Researcher: The target is the flagellar secretion chaperone FliS from Gammaproteobacteria: MSYGVKAYKAVGVKDDLAVADPHRVIQLLMQGALENIAKAKGAIERKDFAVKSATISKAMAIVSALQNSLDMEAGGEISDNLWSLYDFMINHLILASRESSLDKLNDILGILLTIKSAWDQIPVADREKGYQLQAQKQQQLAVGT

The starting design is an 86-residue minibinder: MKKRKIPEEAKAMLASFLKVFKESEKALEEAPDDDDKTIEEIEAETKAALKAGTIPKSKSAIIMLLFFSFAGFAGYDFFSNVLRSR

Co-folded model of the target and the binder:
């Protein structure tokens, strides 16, 4: 629960229209992680190690929230791959911070951009069906067990 | 020394992710609309396809796979409730 609140705060949500849009929620989380990693790169370049540590910590919190939100039973191979990729990214962020490594931050950016690009490609009409399925599942679980 | 900084395991996972995602997206483009299925039917189709190592054939089942691959129901519910509390 606490890392979910950290991920929300790290994203700096400015747009209330995204609240009812589960596709947009994932976009905002991934964008927040990307932005914090970019800030960490800049901080390393100017030797601002306090900002480097803070921004990497925020990126780690966001990626951890994404990882903990996965349901391997529901998502199969895609979820298994994402879990492993998020796990790698978290460990790589730790090393990047310890080493002040721009190369490792670039590795992480490449992986995250690839995942986000895939998510962004889902057509709007299909996103709306996804909302309906999420809502129906919520209603199903609320009625019975 | 080494050309690549990402371990082969992570590289393989990324390639596997993209392959399955792109196959699912292509199937989604080609899938017929399915207006009459209950969520139980859609879940059963998706689970059967996952067990068989295949992509579901109906549009709703493919969408279910794509959406719940990135977060489970509880994950979406949590994120939505946190954002709505504003």
């Amino acid at each position: 629960m606490s890392y979910g609140v950290k991920a929300y705060k790290a994203v700096g949500v400015k747009d209330d229209l995204a609240v009812a849009d589960p596709h947009r929620v994932i976009q905002l989380l991934m964008q927040g992680a990307l932005e914090n990693i970019a800030k960490a790169k800049g901080a390393i370049e100017r030797k601002d190690f306090a900002v480097k540590s803070a921004t990497i910590s925020k990126a780690m919190a966001i990626v951890s929230a994404l990882q903990n939100s996965l349901d391997m039973e529901a998502g199969g191979e895609i979820s298994d791959n994402l879990w492993s990729l998020y796990d790698f990214m978290i460990n790589h962020l730790i090393l990047a911070s310890r080493e002040s490594s721009l190369d490792k931050l670039n590795d992480i950016l490449g992986i995250l951009l690839t995942i986000k690009s895939a998510w962004d490609q889902i057509p709007v009409a299909d996103r709306e069906k996804g909302y309906q399925l999420q809502a129906q599942k919520q209603q199903q679980l609320a009625v019975g067990t | 020394m080494k050309k690549r900084k990402i371990p082969e395991e992570a590289k393989a996972m990324l390639a596997s992710f993209l392959k399955v995602f792109k196959e699912s997206e292509k199937a989604l483009e080609e899938a017929p609309d399915d207006d009459d299925k209950t969520i139980e039917e859609i879940e059963a189709e998706t689970k059967a396809a996952l067990k068989a190592g295949t992509i579901p054939k109906s549009k709703s089942a493919i969408i279910m796979l794509l959406f719940f691959s990135f977060a489970g129901f509880a994950g979406y519910d949590f994120f939505s409730n946190v954002l709505r509390s504003r």

Where does it sit?

Modeller: On a mostly helical surface. Binder helix 1 follows target L85, F88 and I111, helix 2 meets target K137, helix 3 reaches target W119, and helix 4 covers target V25 and L29. All structures and outcomes here are computed predictions, untested by experiment.

Researcher: Taking the start as the baseline, what does S69I+G75Y+L83I do?

Modeller: It is predicted to impair binding. Binder S69 gives up hydrogen bonds to target G75 and S79 as the isoleucine meets target L82. The new tyrosine reaches target P22 and Q134, but binder I83 loses target Y8 and V25. The pose shifts, and no single replacement can be blamed.

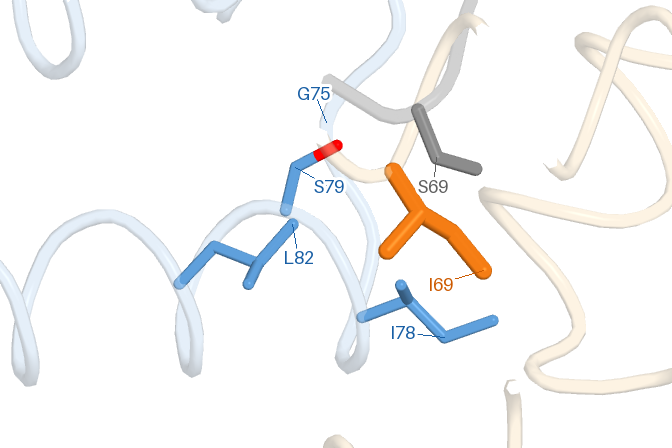
S69I near target G75, S79 and L82, with the old side chain gray, the new one orange and target residues blue. Only one of the repeated predictions is pictured each time, with dashes for its possible hydrogen bonds; the text counts only contacts that most of the models share.

Researcher: And F70L?

Modeller: This variant is predicted to bind far more weakly. In helix 3, binder F70 rests against target M30, L82 and W119. Leucine loses the methionine, suggesting that this hydrophobic pocket needs the ring's reach.

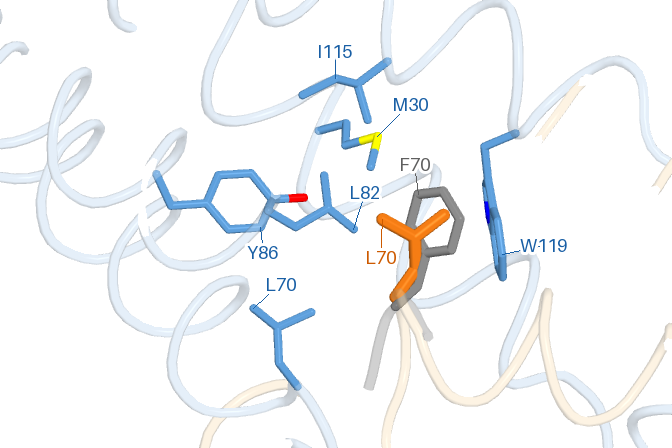
F70L among target M30, L82 and W119.

Researcher: What about L14Y, in helix 1?

Modeller: It is predicted to destabilize the complex greatly. Leucine touches target L85, I111 and T114, while tyrosine keeps only the last two. A long ring with a polar tip probably fits this largely nonpolar patch poorly.

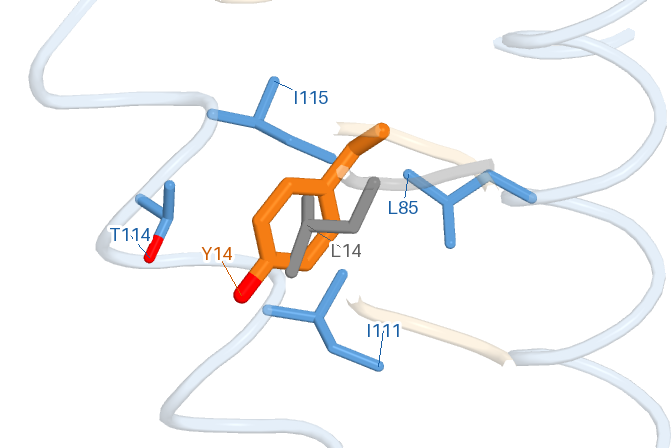
L14Y beside target L85, I111 and T114.

Researcher: How does F79Y fare in helix 4?

Modeller: Weaker binding is predicted. The ring retains target V25 and L29 but leaves target A65 and S69. The added hydroxyl may be costly to bury without a partner.

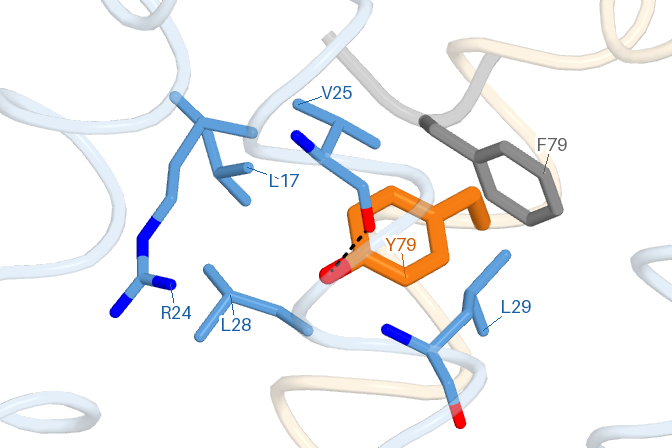
F79Y near target V25 and L29, with the old binder laid onto the new pose.

Researcher: And L50A, in helix 2?

Modeller: It is predicted to stabilize the complex and becomes the baseline. Leucine lies against target A74 and G76, which alanine only grazes. Binder T46 now meets target A74, and binder I39 and E40 lean on target Q140, so the smaller side chain may let the helix settle.

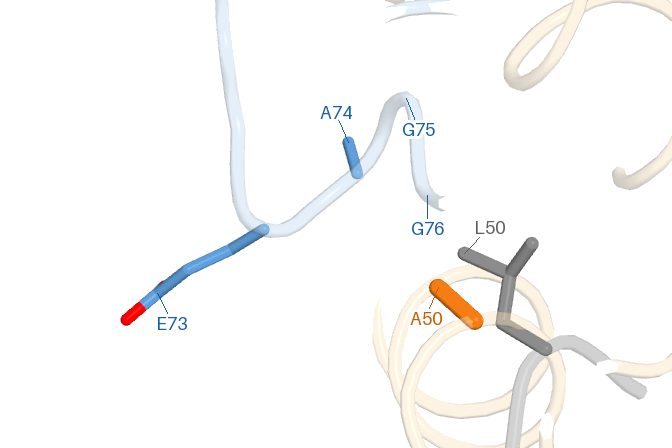
L50A beside target E73, A74 and G76.

Researcher: What comes of L18G+S69E?

Modeller: The pair is predicted to impair binding severely. Glycine loses the leucine's contact with target T114 and may loosen helix 1. Glutamate stays against target G75 and I78, but the backbone hydrogen bond to target S79 disappears and the pose moves. Either replacement could be responsible.

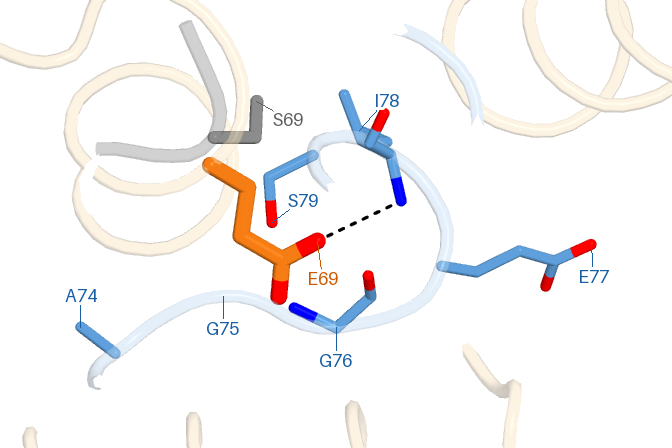
S69E near target G75, I78 and S79.

Researcher: And R4P+A71T, both in loops?

Modeller: This variant is predicted to bind more weakly. Proline touches target G110 but forfeits arginine's salt bridges to target D103 and D107. Threonine trades target S69 for target I26 and a backbone hydrogen bond to target Q134, while binder Y76 loses both of those partners. The two effects cannot be separated.

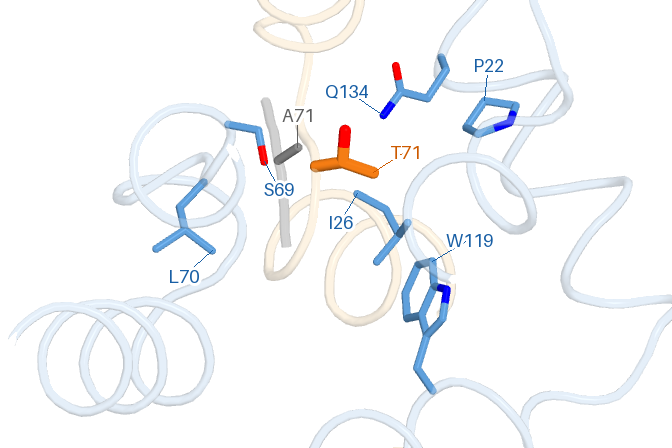
A71T among target I26, S69 and Q134.

Researcher: What does A10E+E43Q do?

Modeller: It is predicted to destabilize the complex sharply. Binder E10 keeps alanine's contact with target F88 but brings negative charge near target D107. In helix 2, glutamine loses the salt bridge to target K137. Both electrostatic changes plausibly contribute.

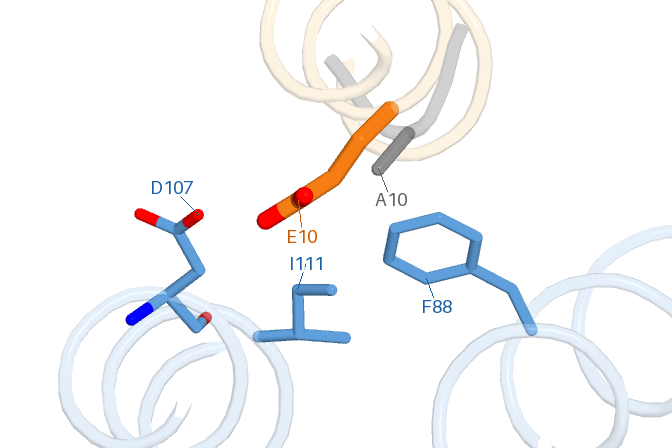
A10E near target F88, D107 and I111.

Researcher: How about L18F+F21N+F79Y?

Modeller: Much weaker binding is predicted. In the baseline, binder L18 touches target T114, binder F21 covers target A118 and I122, and binder F79 sits by target L29. The variant cannot be placed reliably, so its contacts offer no explanation, though F79Y is unfavorable alone.

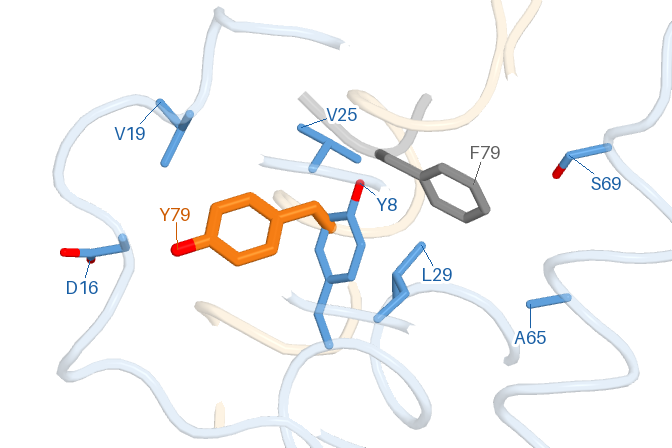
F79Y near target V25, L29 and A65, with the variant laid onto the baseline's pose.

Researcher: And F73P?

Modeller: It is predicted to improve binding and is carried forward. Phenylalanine spans target Q134, K137, Q138 and L141. Proline keeps target K137 and gains a backbone hydrogen bond with target Q138. Proline often suits a helix's first turn, so it may steady helix 4 despite covering less surface.

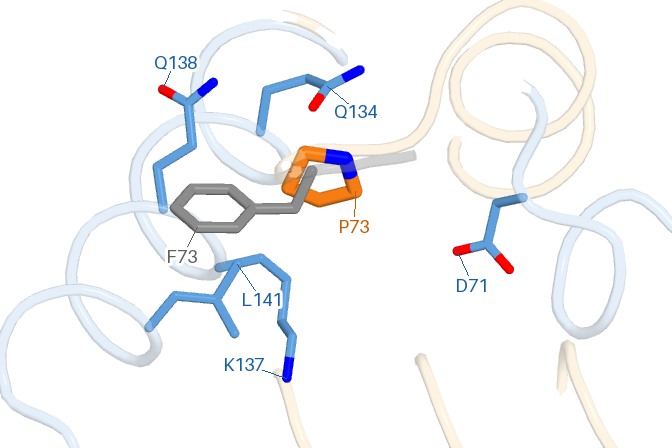
F73P beside target K137, Q138 and L141.

Researcher: What happens with R4L?

Modeller: Predicted binding is essentially unchanged, so the baseline stays. A salt bridge to target D107 gives way to packing against target G110 and L113, perhaps an even trade.

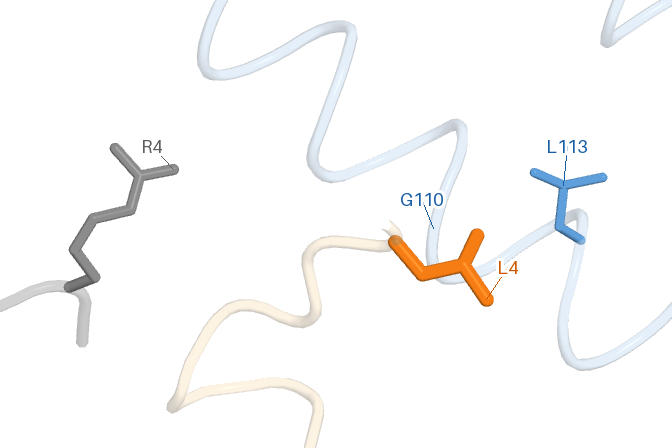
R4L near target G110 and L113, with the old binder laid onto the new pose.

Researcher: And V82L, in helix 4?

Modeller: The complex is predicted to be about as stable, and valine stays. It touches target L29 and I62, whereas leucine finds no lasting partner, suggesting that those contacts matter little.

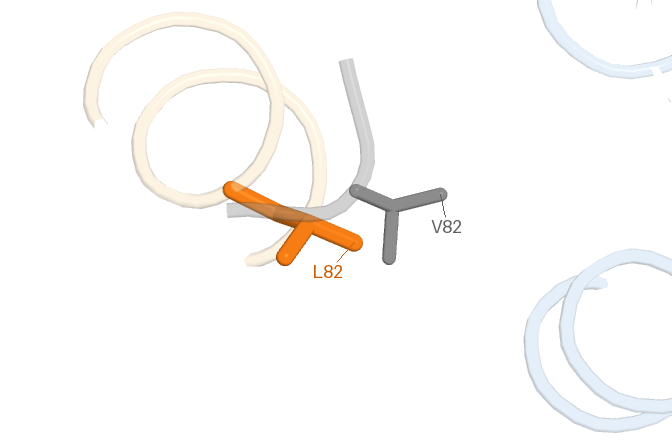
V82L with the old binder laid onto the new pose and no target residue close enough to draw.

Researcher: What about R4P+A71I+F79L?

Modeller: This variant is predicted to bind more tightly and becomes the baseline. Proline exchanges the salt bridge to target D107 for contact with target D103. Isoleucine keeps the backbone hydrogen bond to target Q134 and adds nonpolar contact with target P22 and I26. Leucine releases target V25 and I26 but holds target L29, A65, L66 and S69. Isoleucine's added packing may help, but no variant isolates it.

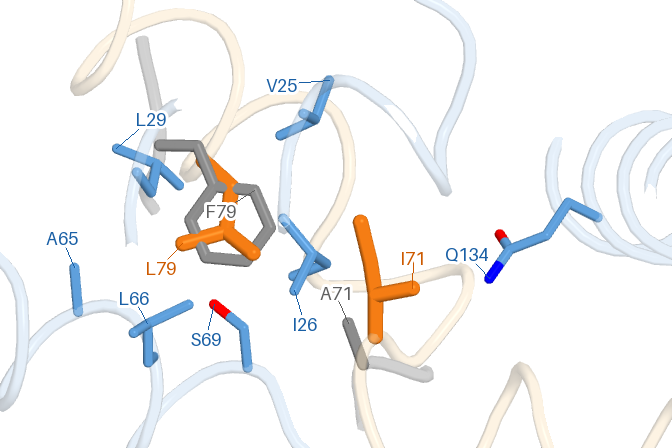
F79L and A71I among target I26, L29, A65 and Q134.

Researcher: And K2R?

Modeller: No real change in binding is predicted, so lysine remains. Neither side chain engages the target steadily from this loop.

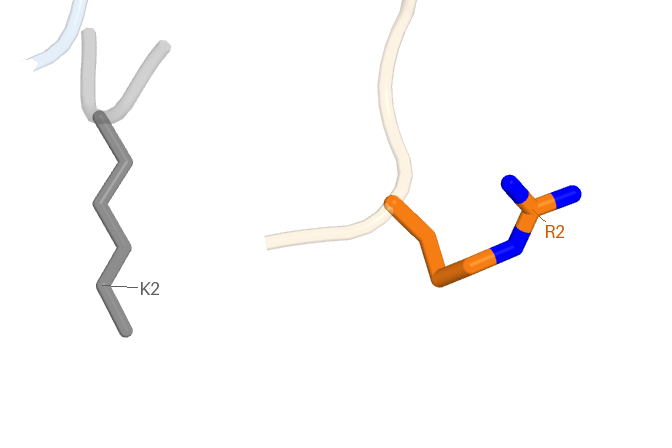
K2R with the old binder laid onto the new pose and no target residue near enough to show.

Researcher: How does L14P+I39L+F68L fare?

Modeller: It is predicted to impair binding greatly. Binder P14 keeps leucine's contacts, but proline inside helix 1 probably strains the backbone. Binder L39 swaps target L133 for Q140. Binder L68 keeps its backbone hydrogen bond with target D71 but loses the ring's packing against target D71, L133, Q134 and K137. Their separate costs are unknown.

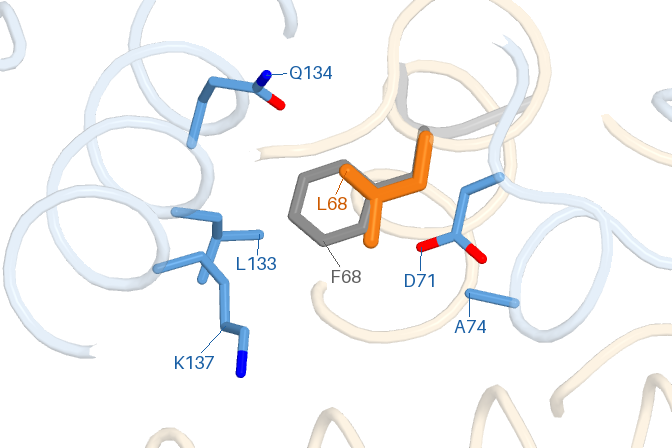
F68L near target D71, L133, Q134 and K137.

Researcher: And A10M+S24L+L79W?

Modeller: Together they are predicted to destabilize the complex. Methionine keeps target F88, binder L24 closes on target I78, and tryptophan loses target L66 while reaching target G4, A7, Y8 and V25. Elsewhere, binder I39 and M64 lose target L133, so the combined bulk may disturb the fit.

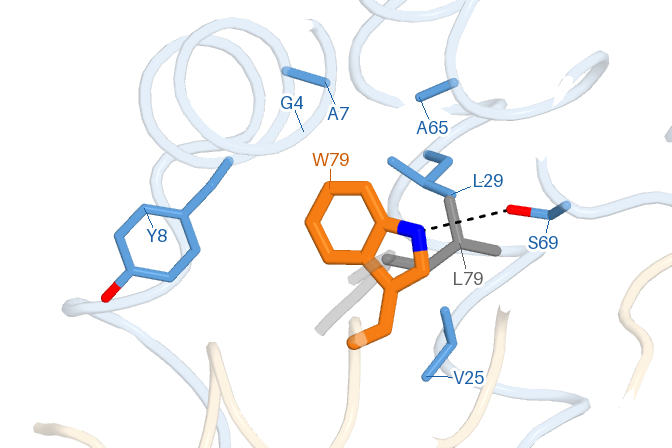
L79W among target Y8, V25, L29 and S69.

Researcher: What does P4L+I6S do?

Modeller: It is predicted to improve binding and is kept. Binder residue 4 moves from target D103 onto target S84, L85 and F88, while residue 6 leaves target D107 and only brushes target F88. Binder M1 gains target M72 and W83. The pair seems to redirect the N-terminal loop onto a more hydrophobic surface.

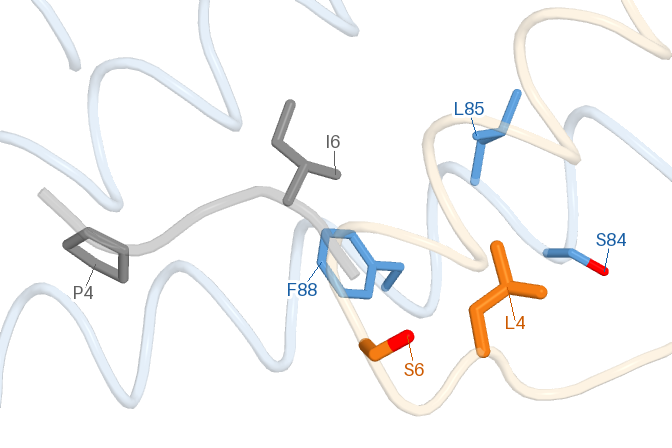
P4L+I6S near target S84, L85 and F88, with the old binder laid onto the new pose.

Researcher: Which design is best overall?

Modeller: The one carrying R4L+I6S+L50A+A71I+F73P+F79L. It is predicted to bind far more tightly than the start, with a confidently modelled interface: MKKLKSPEEAKAMLASFLKVFKESEKALEEAPDDDDKTIEEIEAETKAAAKAGTIPKSKSAIIMLLFFSFIGPAGYDFLSNVLRSR

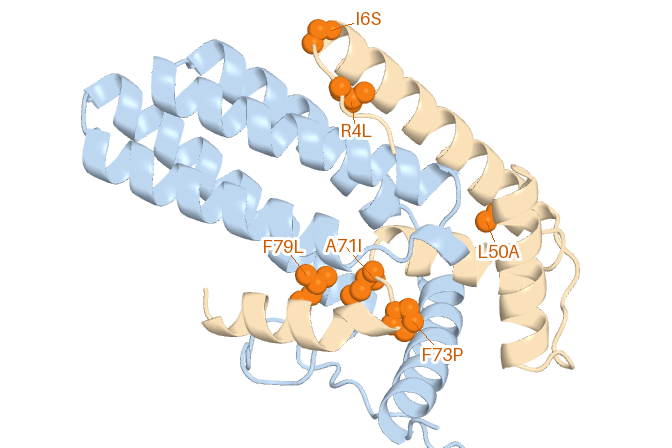
The final complex, with the target pale blue, the binder pale orange and side chains that differ from the start as orange spheres.

Researcher: What does this target want from a binder?

Modeller: The predictions favor closely fitted hydrophobic side chains. The clearest cases are binder L14 against target L85 and I111, and binder F70 against target M30, L82 and W119. Binder F17, F21, F67 and F68 add aromatic packing, though none is varied alone. At the edges, alanine is favored at binder position 50 and proline at 73.

Combined replacements more tentatively support aliphatic residues at binder positions 71 and 79, leucine at 4 paired with serine at 6, serine at 69, and glutamate at 43 facing target K137. The predictions argue against tyrosine at binder positions 14 or 79 and leucine at 70. Less certainly, they also disfavor negative charge beside target D107, and glycine or proline in the middle of helix 1.